The binder covers one face of a helix on exosome complex component RRP46, along with a strand on one side and a loop on the other. This surface has a hydrophobic middle and a rim of polar and charged side chains. The binder is an antibody Fv.

Target: MALMDAGLPLHFLFCGVTCALNPDGHLTLDPNTKQQKESRAVLTFAIESTENKVLTVFSRGTYSTTELQQSIAVAQIAAQKIFTFYRDSVRRRYSKS

Starting Fv: VH: QVQLVQSGAEVKKPGSSVKVSCKASGGSYKLLAISWVRQAPGQGLEWMGWIFPNFDLENYAQKFQGRVIITADESSNTAYMELNSLKSEDTAVYYCAKLKLLYEYGPGFRAYLLMDIWGQGTMVTVSS VL: DIVLTQTPLSLPVSLGDQASISCRSSQSLLTSNGNNYLHWYLQKPGQSPKLLIYKVSDRYSGVPDRFSGSGSGTDFTLKISRVEAEDLGVYFCSQSLSYQTFTFGAGTKLELK

In silico complex, binder last:
């Protein structure tokens, strides 16, 4: 997973979240290179921090509409956790001076 | 239909720990995500945390951070909530609830998290 | 943190009355896609909470149509057109805008006069 700062006030962020679908349809969050290579599909979502919207999707392989929807939902949950962690880390650093 | 069955009532002393279990059963449904919510006598609902065990995702309410550990055992389809360093104000009914992911179509997809199926609750009493 | 404030905390009614319960959010629950992330739960006496209404106005499976929800942004209302004995209990609003922290209102006890 990757986090990008838009270079403006720190309330607008976005990150990349990657999921892999194995041949059985089991979803793996943040897959390593081997898990991606062995997967039926790999989906990467760019997600923004203000409303948790999916900005873009890059994918390869095959997946159903239901599998896509589940991947999006899990990715959005993971992204919100990343944004919260980043904001807390920045507050601690700057509030301590 | 999925049912959540929790472990029985417990009486604990201050400073001890409690571990409540929540077993999902019914059909072939496998445990996806579980939330824990407590309710002190005569009080409202207080969210404690959730776990998505298949994704190594968990989160805890700030009030419980450092005292609560939520885990799951996929082989037994059971989730656990452990609360440490118990105090009298931890006396409550502890509920597990299944998190349902409700998908939304349209520009800027955004999922809903709903607690659609709840366990029967586990009374934990902390008294000296 | 998103704070939900319910009013009233206690609502005495007679059977057959219309009932109205308010939930106010400290932050808007409306996103630019037009959705509001506000839900209602009912806890009947001696029972676990049950999901009643989601997305402001959508009734969960098995919920009678005498229950209706409305509102947007920060102000939301649950209405019961004709209260029945099975409707007695405590009603909680809840928000799911923040996946990291779920919050509930303090509850509204619907009870007989």
């Amino acid at each position: 997973m990757a986090l990008m700062d838009a270079g403006l006030p720190l309330h607008f962020l976005f990150c990349g979240v990657t999921c892999a679908l194995n041949p059985d349809g089991h979803l793996t969050l943040d897959p390593n290179t081997k898990q991606q290579k062995e997967s039926r599909a790999v989906l990467t979502f760019a997600i923004e921090s203000t409303e948790n919207k999916v900005l873009t999707v890059f994918s390869r392989g095959t997946y159903s509409t239901t599998e896509l929807q589940q991947s999006i939902a899990v990715a959005q949950i993971a992204a919100q956790k990343i944004f919260t962690f980043y904001r807390d880390s920045v507050r601690r650093r700057y509030s301590k001076s | 239909q999925v049912q959540l069955v929790q472990s029985g009532a417990e009486v604990k002393k201050p400073g001890s720990s409690v571990k409540v279990s929540c077993k999902a059963s019914g059909g072939s449904y496998k445990l996806l995500a579980i939330s824990w919510v407590r309710q002190a006598p005569g009080q409202g609902l207080e969210w404690m945390g959730w776990i998505f065990p298949n994704f190594d995702l968990e989160n805890y309410a700030q009030k419980f951070q450092g005292r609560v550990i939520i885990t799951a055992d996929e082989s037994s389809n059971t989730a656990y909530m452990e609360l440490n360093s118990l105090k009298s104000e931890d006396t409550a009914v502890y509920y597990c609830a299944k998190l349902k992911l409700l998908y939304e179509y349209g520009p800027g997809f955004r999922a809903y998290l709903l607690m659609d199926i709840w366990g029967q609750g586990t009374m934990v009493t902390v008294s000296s | 943190d998103i704070v939900l404030t319910q009013t009233p905390l206690s609502l005495p009614v007679s059977l057959g009355d219309q009932a109205s319960i308010s939930c106010r959010s400290s932050q808007s629950l409306l996103t630019s896609n037009g959705n509001n992330y506000l839900h209602w739960y009912l806890q009947k006496p001696g029972q676990s909470p049950k999901l009643l209404i989601y997305k402001v106005s959508d009734r969960y499976s098995g919920v009678p149509d005498r229950f209706s929800g409305s509102g947007s942004g920060t102000d939301f209302t649950l209405k019961i057109s004709r209260v029945e004995a099975e409707d007695l209990g405590v009603y909680f609003c809840s928000q799911s805008l923040s996946y990291q922290t779920f919050t509930f209102g303090a509850g509204t006890k619907l009870e007989l006069k």

All structures and binding changes here are computational predictions, not observations. Numbering is sequential along each chain. Binder residues carry the prefix VH or VL, and unprefixed residues belong to the target.

At the start, CDR-H2 lies against L27, V74 and I77, CDR-H3 follows the helix from Q69 to Q76, and VL reaches E51 and Q80. Each step is compared with the parent sequence, the best design up to that point.

## Step 1: CDR-H2 and CDR-L3

The first swaps are VH F55L + VL Q100L. The phenylalanine rests on L27 and V74, while the glutamine touches Q80 and hydrogen-bonds to it through its backbone. The variant is predicted to bind better and becomes the parent sequence.

VH L55 keeps both hydrophobic partners, and VL L100 lies along Q80 and K81. VH L57 and VH N59 also engage K81, which may outweigh hydrogen bonds lost at E51, K53 and Q80. Neither swap can be credited alone.

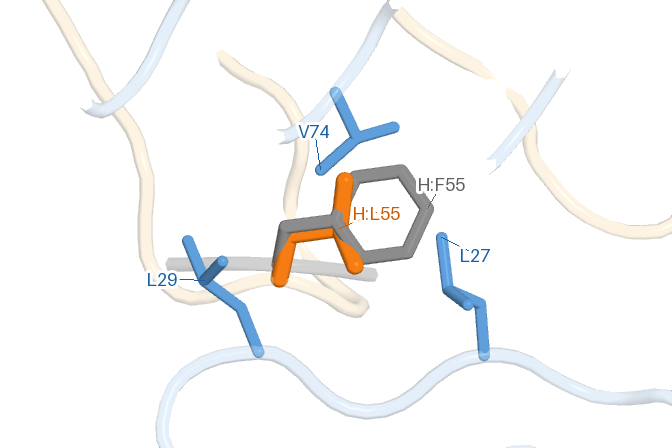
VH F55L beside L27, L29 and V74, with the old side chain gray, the new one orange and target residues blue. Each close-up shows one of several predicted models, with close polar atoms joined by dashes; the text goes by what most predictions agree on, which may be fewer bonds.

## Step 2: Two smaller side chains

VH L57V + VH Y105S shortens a leucine touching L29 and K81 and a tyrosine touching Q69. The pair comes out far behind in the prediction. Valine only grazes I77, and serine has no lasting partner, so both probably lack the necessary reach.

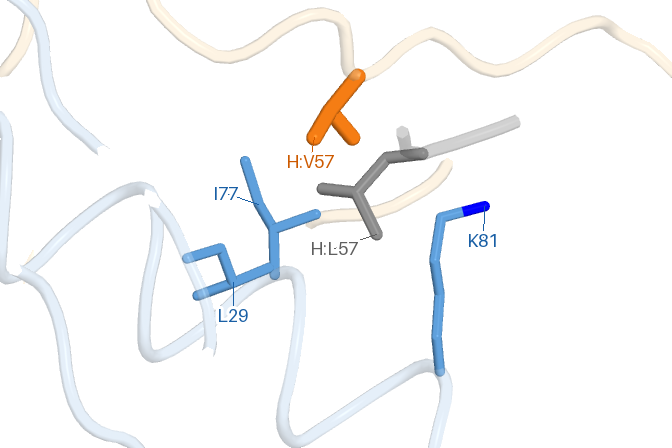
VH L57V with L29, I77 and K81.

## Step 3: Valine and proline

In VH N54V + VL S98P, the outgoing asparagine brushes L27, and the serine makes no stable target contact. Predicted binding is much worse. The complex cannot be placed reliably, so contacts offer no explanation, though proline may distort CDR-L3 by restricting its backbone.

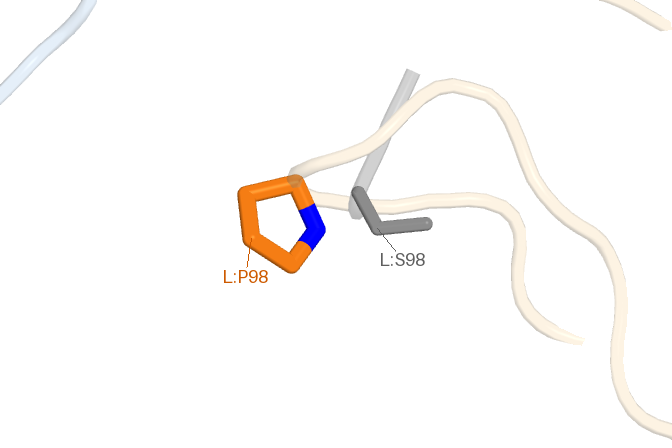
VL S98P laid onto the parent sequence's pose, with no target residue close enough to draw.

## Step 4: Two tyrosines

VH Y103F + VL Y99S alters one tyrosine lying on Q69, Q70 and A73 and another spanning N52, Q76 and Q80. The swaps are predicted to diminish binding. Phenylalanine keeps all its partners, whereas serine scarcely reaches Q80, making the missing VL ring the likelier cause.

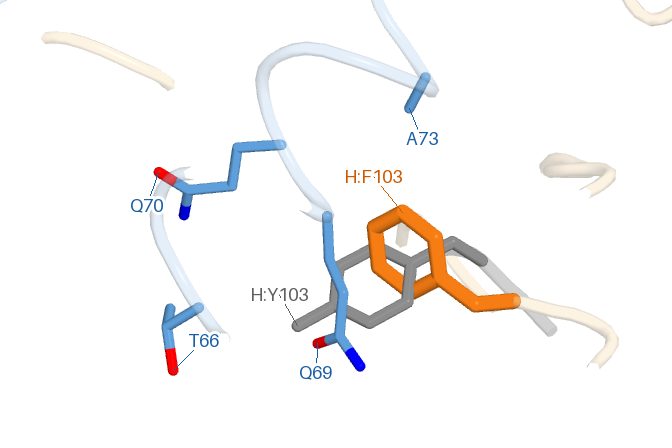
VH Y103F with T66, Q69, Q70 and A73.

## Step 5: One ring out, one in

VH Y103V + VL L100Y removes the ring over Q69, Q70 and A73 and replaces the leucine on Q80 and K81. This variant is predicted to bind far worse. No dependable pose emerges. Valine may cover too little helix, or the new tyrosine may crowd its site.

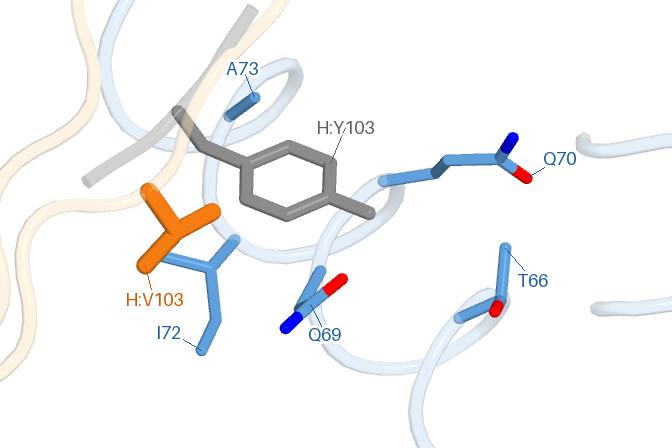
VH Y103V near Q69, Q70, I72 and A73.

## Step 6: Around Q76

Next comes VH A111D + VL Y99V. The alanine sits on A73 with its backbone hydrogen-bonded to Q76, and the tyrosine covers N52, Q76 and Q80. The prediction puts the pair far behind. Aspartate still meets A73, plausibly paying to bury a charge against a methyl group. Valine touches I77 and Q80 but misses N52 and Q76.

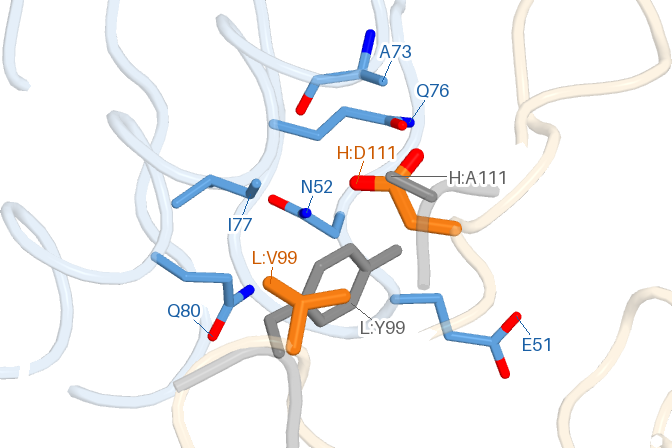
VL Y99V and VH A111D among N52, A73, Q76, I77 and Q80.

## Step 7: Flexible side chains

VH L55M + VL Y99K replaces the leucine on L27 and V74 and the tyrosine on N52, Q76 and Q80. Binding is predicted to diminish sharply. Without a trustworthy pose the cause is uncertain, although a flexible, charged lysine seems a poor substitute for a flat ring.

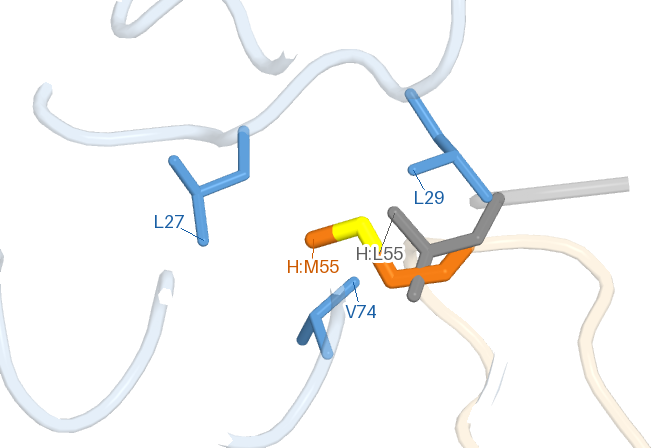
VH L55M with L27, L29 and V74.

## Step 8: Charges in VL

VL S32R + VL Y99E changes a serine hydrogen-bonded to E51 and the same tyrosine bridging N52 to the helix. The design comes out far behind in the prediction. Arginine touches E51 without keeping the hydrogen bond, and glutamate merely skims Q80. Any attraction between arginine and E51 apparently fails to offset these losses.

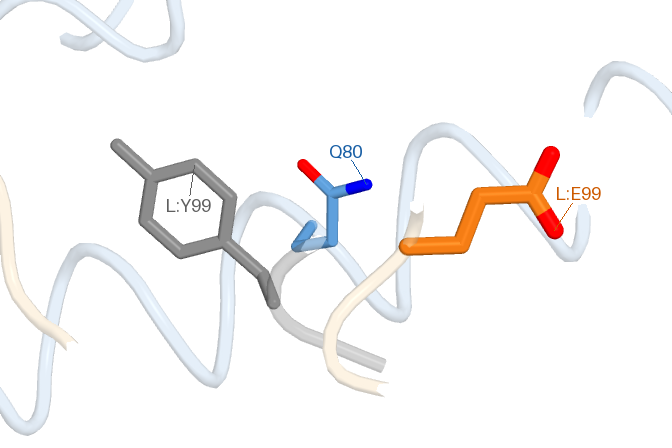
VL Y99E beside Q80, with the old binder laid onto the new pose.

## Step 9: Exchanging rings

VH F52Y + VH Y105H modifies the rings resting on I77 and Q69, respectively. The result is predicted to bind worse. Neither replacement holds a steady contact, suggesting that ring size and polarity matter as well as aromatic character.

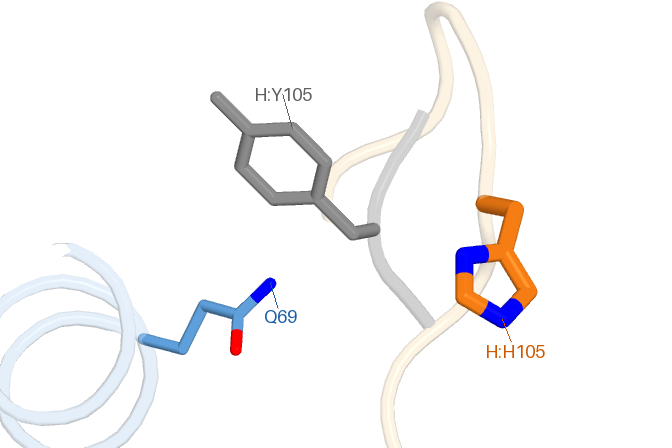
VH Y105H beside Q69.

## Step 10: Valine and alanine

VH L57V + VL Y99A trims the leucine between L29 and K81 and the tyrosine on N52, Q76 and Q80. The prediction is for much worse binding. Both small residues make only glancing contacts, the pose shifts, and VH F109 loses its backbone hydrogen bond to Q76. The larger side chains probably help seat the Fv.

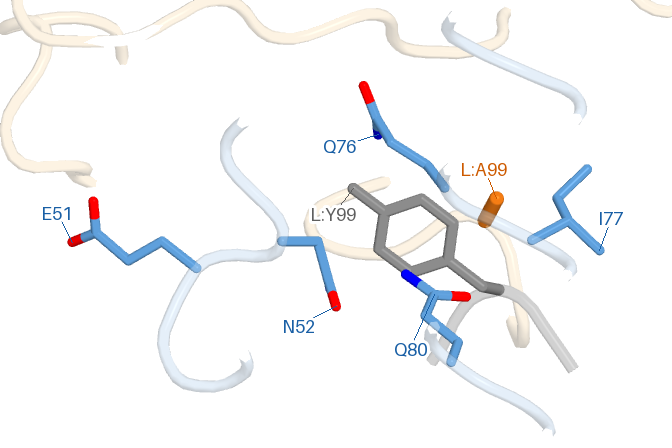
VL Y99A with E51, N52, Q76, I77 and Q80.

## Step 11: Two leucines

In VH L31Y + VH L57I, the first leucine lightly touches Q70 and the second spans L29 and K81. The variant comes out behind in the prediction. Tyrosine gains contact with L27 and a hydrogen bond to the G25 backbone, but isoleucine retains only L29. Like valine, it branches next to the backbone, which may keep it from K81.

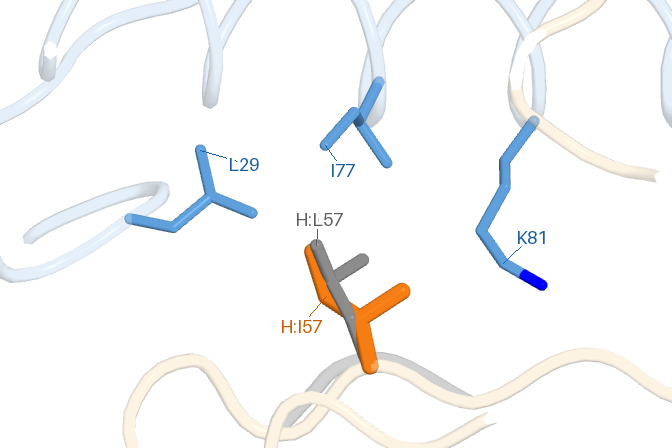
VH L57I with L29, I77 and K81.

## Step 12: Isoleucine and lysine

VH L55I + VH Y103K exchanges the leucine on L27 and V74 and the tyrosine on Q69, Q70 and A73. Together they are predicted to diminish binding. Isoleucine preserves both contacts, while lysine keeps only Q69, so reduced helix coverage is the likelier cost.

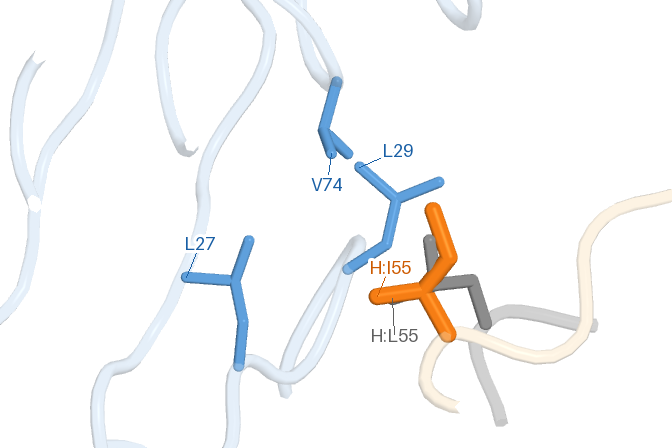
VH L55I with L27, L29 and V74.

## Step 13: Aromatics in CDR-H3

VH Y103F + VH L113Y takes the hydroxyl off that same tyrosine and enlarges a leucine lying on I77. The Fv is predicted to bind worse. Phenylalanine now meets Q69 and I72, the new tyrosine hardly reaches A73 and I77, and VH L57 and VH N59 release K81. The added bulk may fit poorly against the helix.

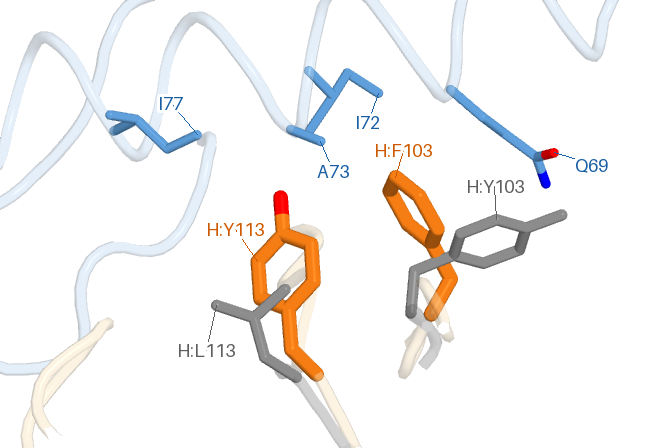
VH Y103F + VH L113Y near Q69, I72, A73 and I77, with the old binder laid onto the new pose.

## Step 14: Two polar positions

VH N54Y + VH R110N replaces an asparagine grazing L27 and an arginine grazing E51 and Q76. In the prediction, this pair falls behind. The tyrosine finds no steady partner, while VH N110 rests against Q76 and hydrogen-bonds to it. These contacts do not explain the decline.

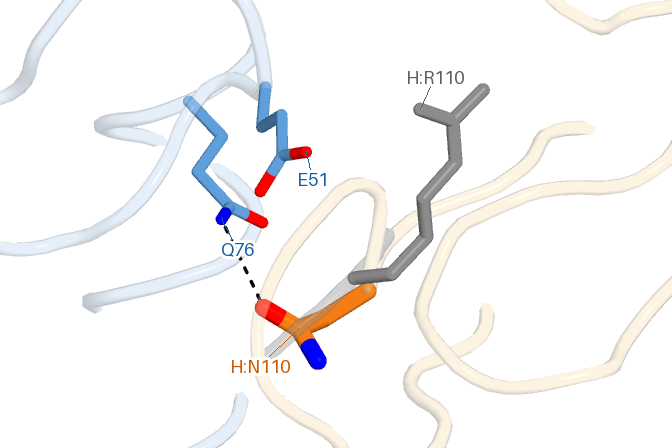
VH R110N with E51 and Q76.

## Step 15: Redistributing bulk

VH L101V + VH G108F shortens a leucine on A73 and adds a ring where glycine just brushes K53. The swaps are predicted to boost binding, and both enter the parent sequence.

Valine largely withdraws from A73, but phenylalanine lies against E51 and K53. VL S32 also regains its backbone hydrogen bond to E51, and VL L100 reaches T84. A ring against the carbon portions of the charged loop residues may compensate for looser helix packing, though its effect is not isolated.

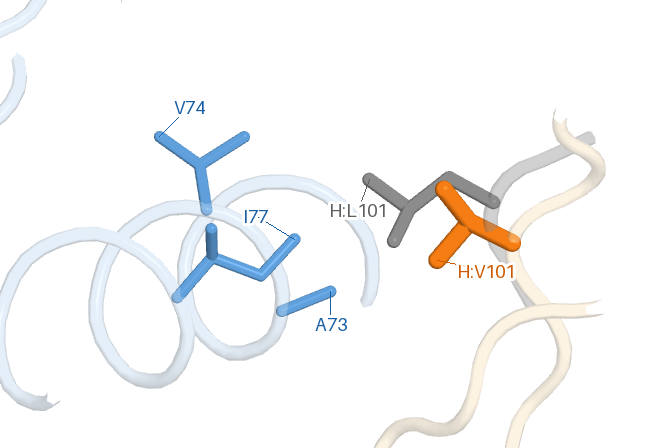
VH L101V with A73, V74 and I77.

## Step 16: Glycine and methionine

In VH F109G + VH L113M, the outgoing phenylalanine touches Q69 and I72 and hydrogen-bonds to Q76 through its backbone. The leucine by now only skims I77. The variant comes out ahead in the prediction and becomes the parent sequence.

Glycine keeps the Q76 bond, which needs no side chain, and methionine settles on I77. In CDR-H1, VH Y29 and VH K30 gain hydrogen bonds to H26 and the D24 backbone, respectively, although some E51 contacts lapse and VH F52 leaves I77. Greater flexibility may let the Fv settle toward the strand.

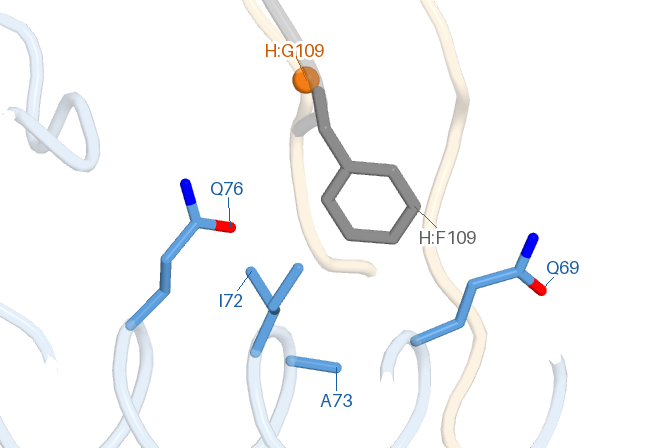
VH F109G with Q69, I72, A73 and Q76.

## Step 17: Adding hydroxyls

VH K30Y + VH V101T changes the lysine that touches G25 and bonds to the D24 backbone, plus a valine grazing A73 and I77. Predicted binding is worse. Tyrosine instead meets H26 and bonds to the L27 backbone, while VH Y29 loses its bond to H26. Threonine remains loosely engaged. The rearranged strand contacts, or a hydroxyl near hydrophobic residues, could be responsible.

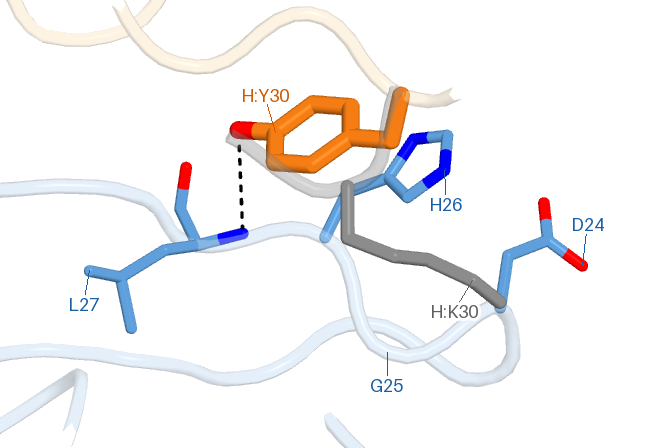
VH K30Y with D24, G25, H26 and L27.

## What this target wants

The best design comes from step 16 and is predicted to bind far better than the start. It carries VH F55L + VH L101V + VH G108F + VH F109G + VH L113M + VL Q100L.

Final Fv: VH: QVQLVQSGAEVKKPGSSVKVSCKASGGSYKLLAISWVRQAPGQGLEWMGWIFPNLDLENYAQKFQGRVIITADESSNTAYMELNSLKSEDTAVYYCAKLKVLYEYGPFGRAYMLMDIWGQGTMVTVSS VL: DIVLTQTPLSLPVSLGDQASISCRSSQSLLTSNGNNYLHWYLQKPGQSPKLLIYKVSDRYSGVPDRFSGSGSGTDFTLKISRVEAEDLGVYFCSQSLSYLTFTFGAGTKLELK

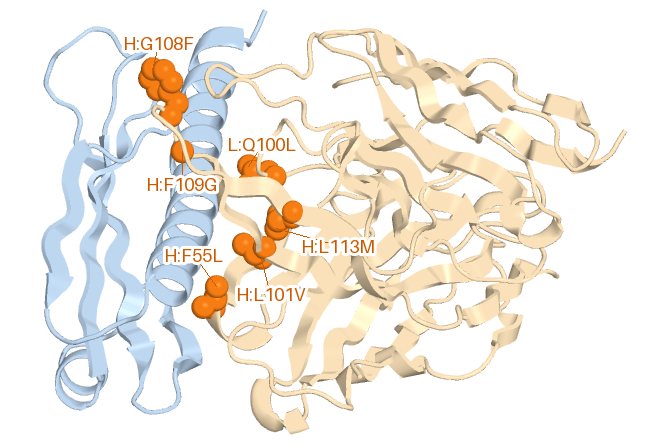
The final complex, with the target pale blue, the binder pale orange and side chains that differ from the start as orange spheres.

Because the swaps come in pairs, preferences at single positions are inferences. The predictions favor nonpolar cover for the hydrophobic middle: VH A111 on A73, VH W50 and VH M113 on I77, and VH L55 between L29 and V74. Leucines at VH 57 and VL 100 suit the long side chain of K81.

At the rim, the predictions favor rings, with VL Y99 across N52, Q76 and Q80, VH Y103 and VH Y105 around Q69, and VH F108 on K53. Hydrogen bonds complete the interface, linking the CDR-H3 backbone to Q76, CDR-H2 to K81, and CDR-H1 to D24 and H26.

Every variant that replaces VL Y99, VH Y103, VH Y105 or VH L57 comes out behind in the prediction, so these are best kept. The modelled results also argue, less firmly, against a charge at VH 111, a bulky ring at VH 113 and proline at VL 98.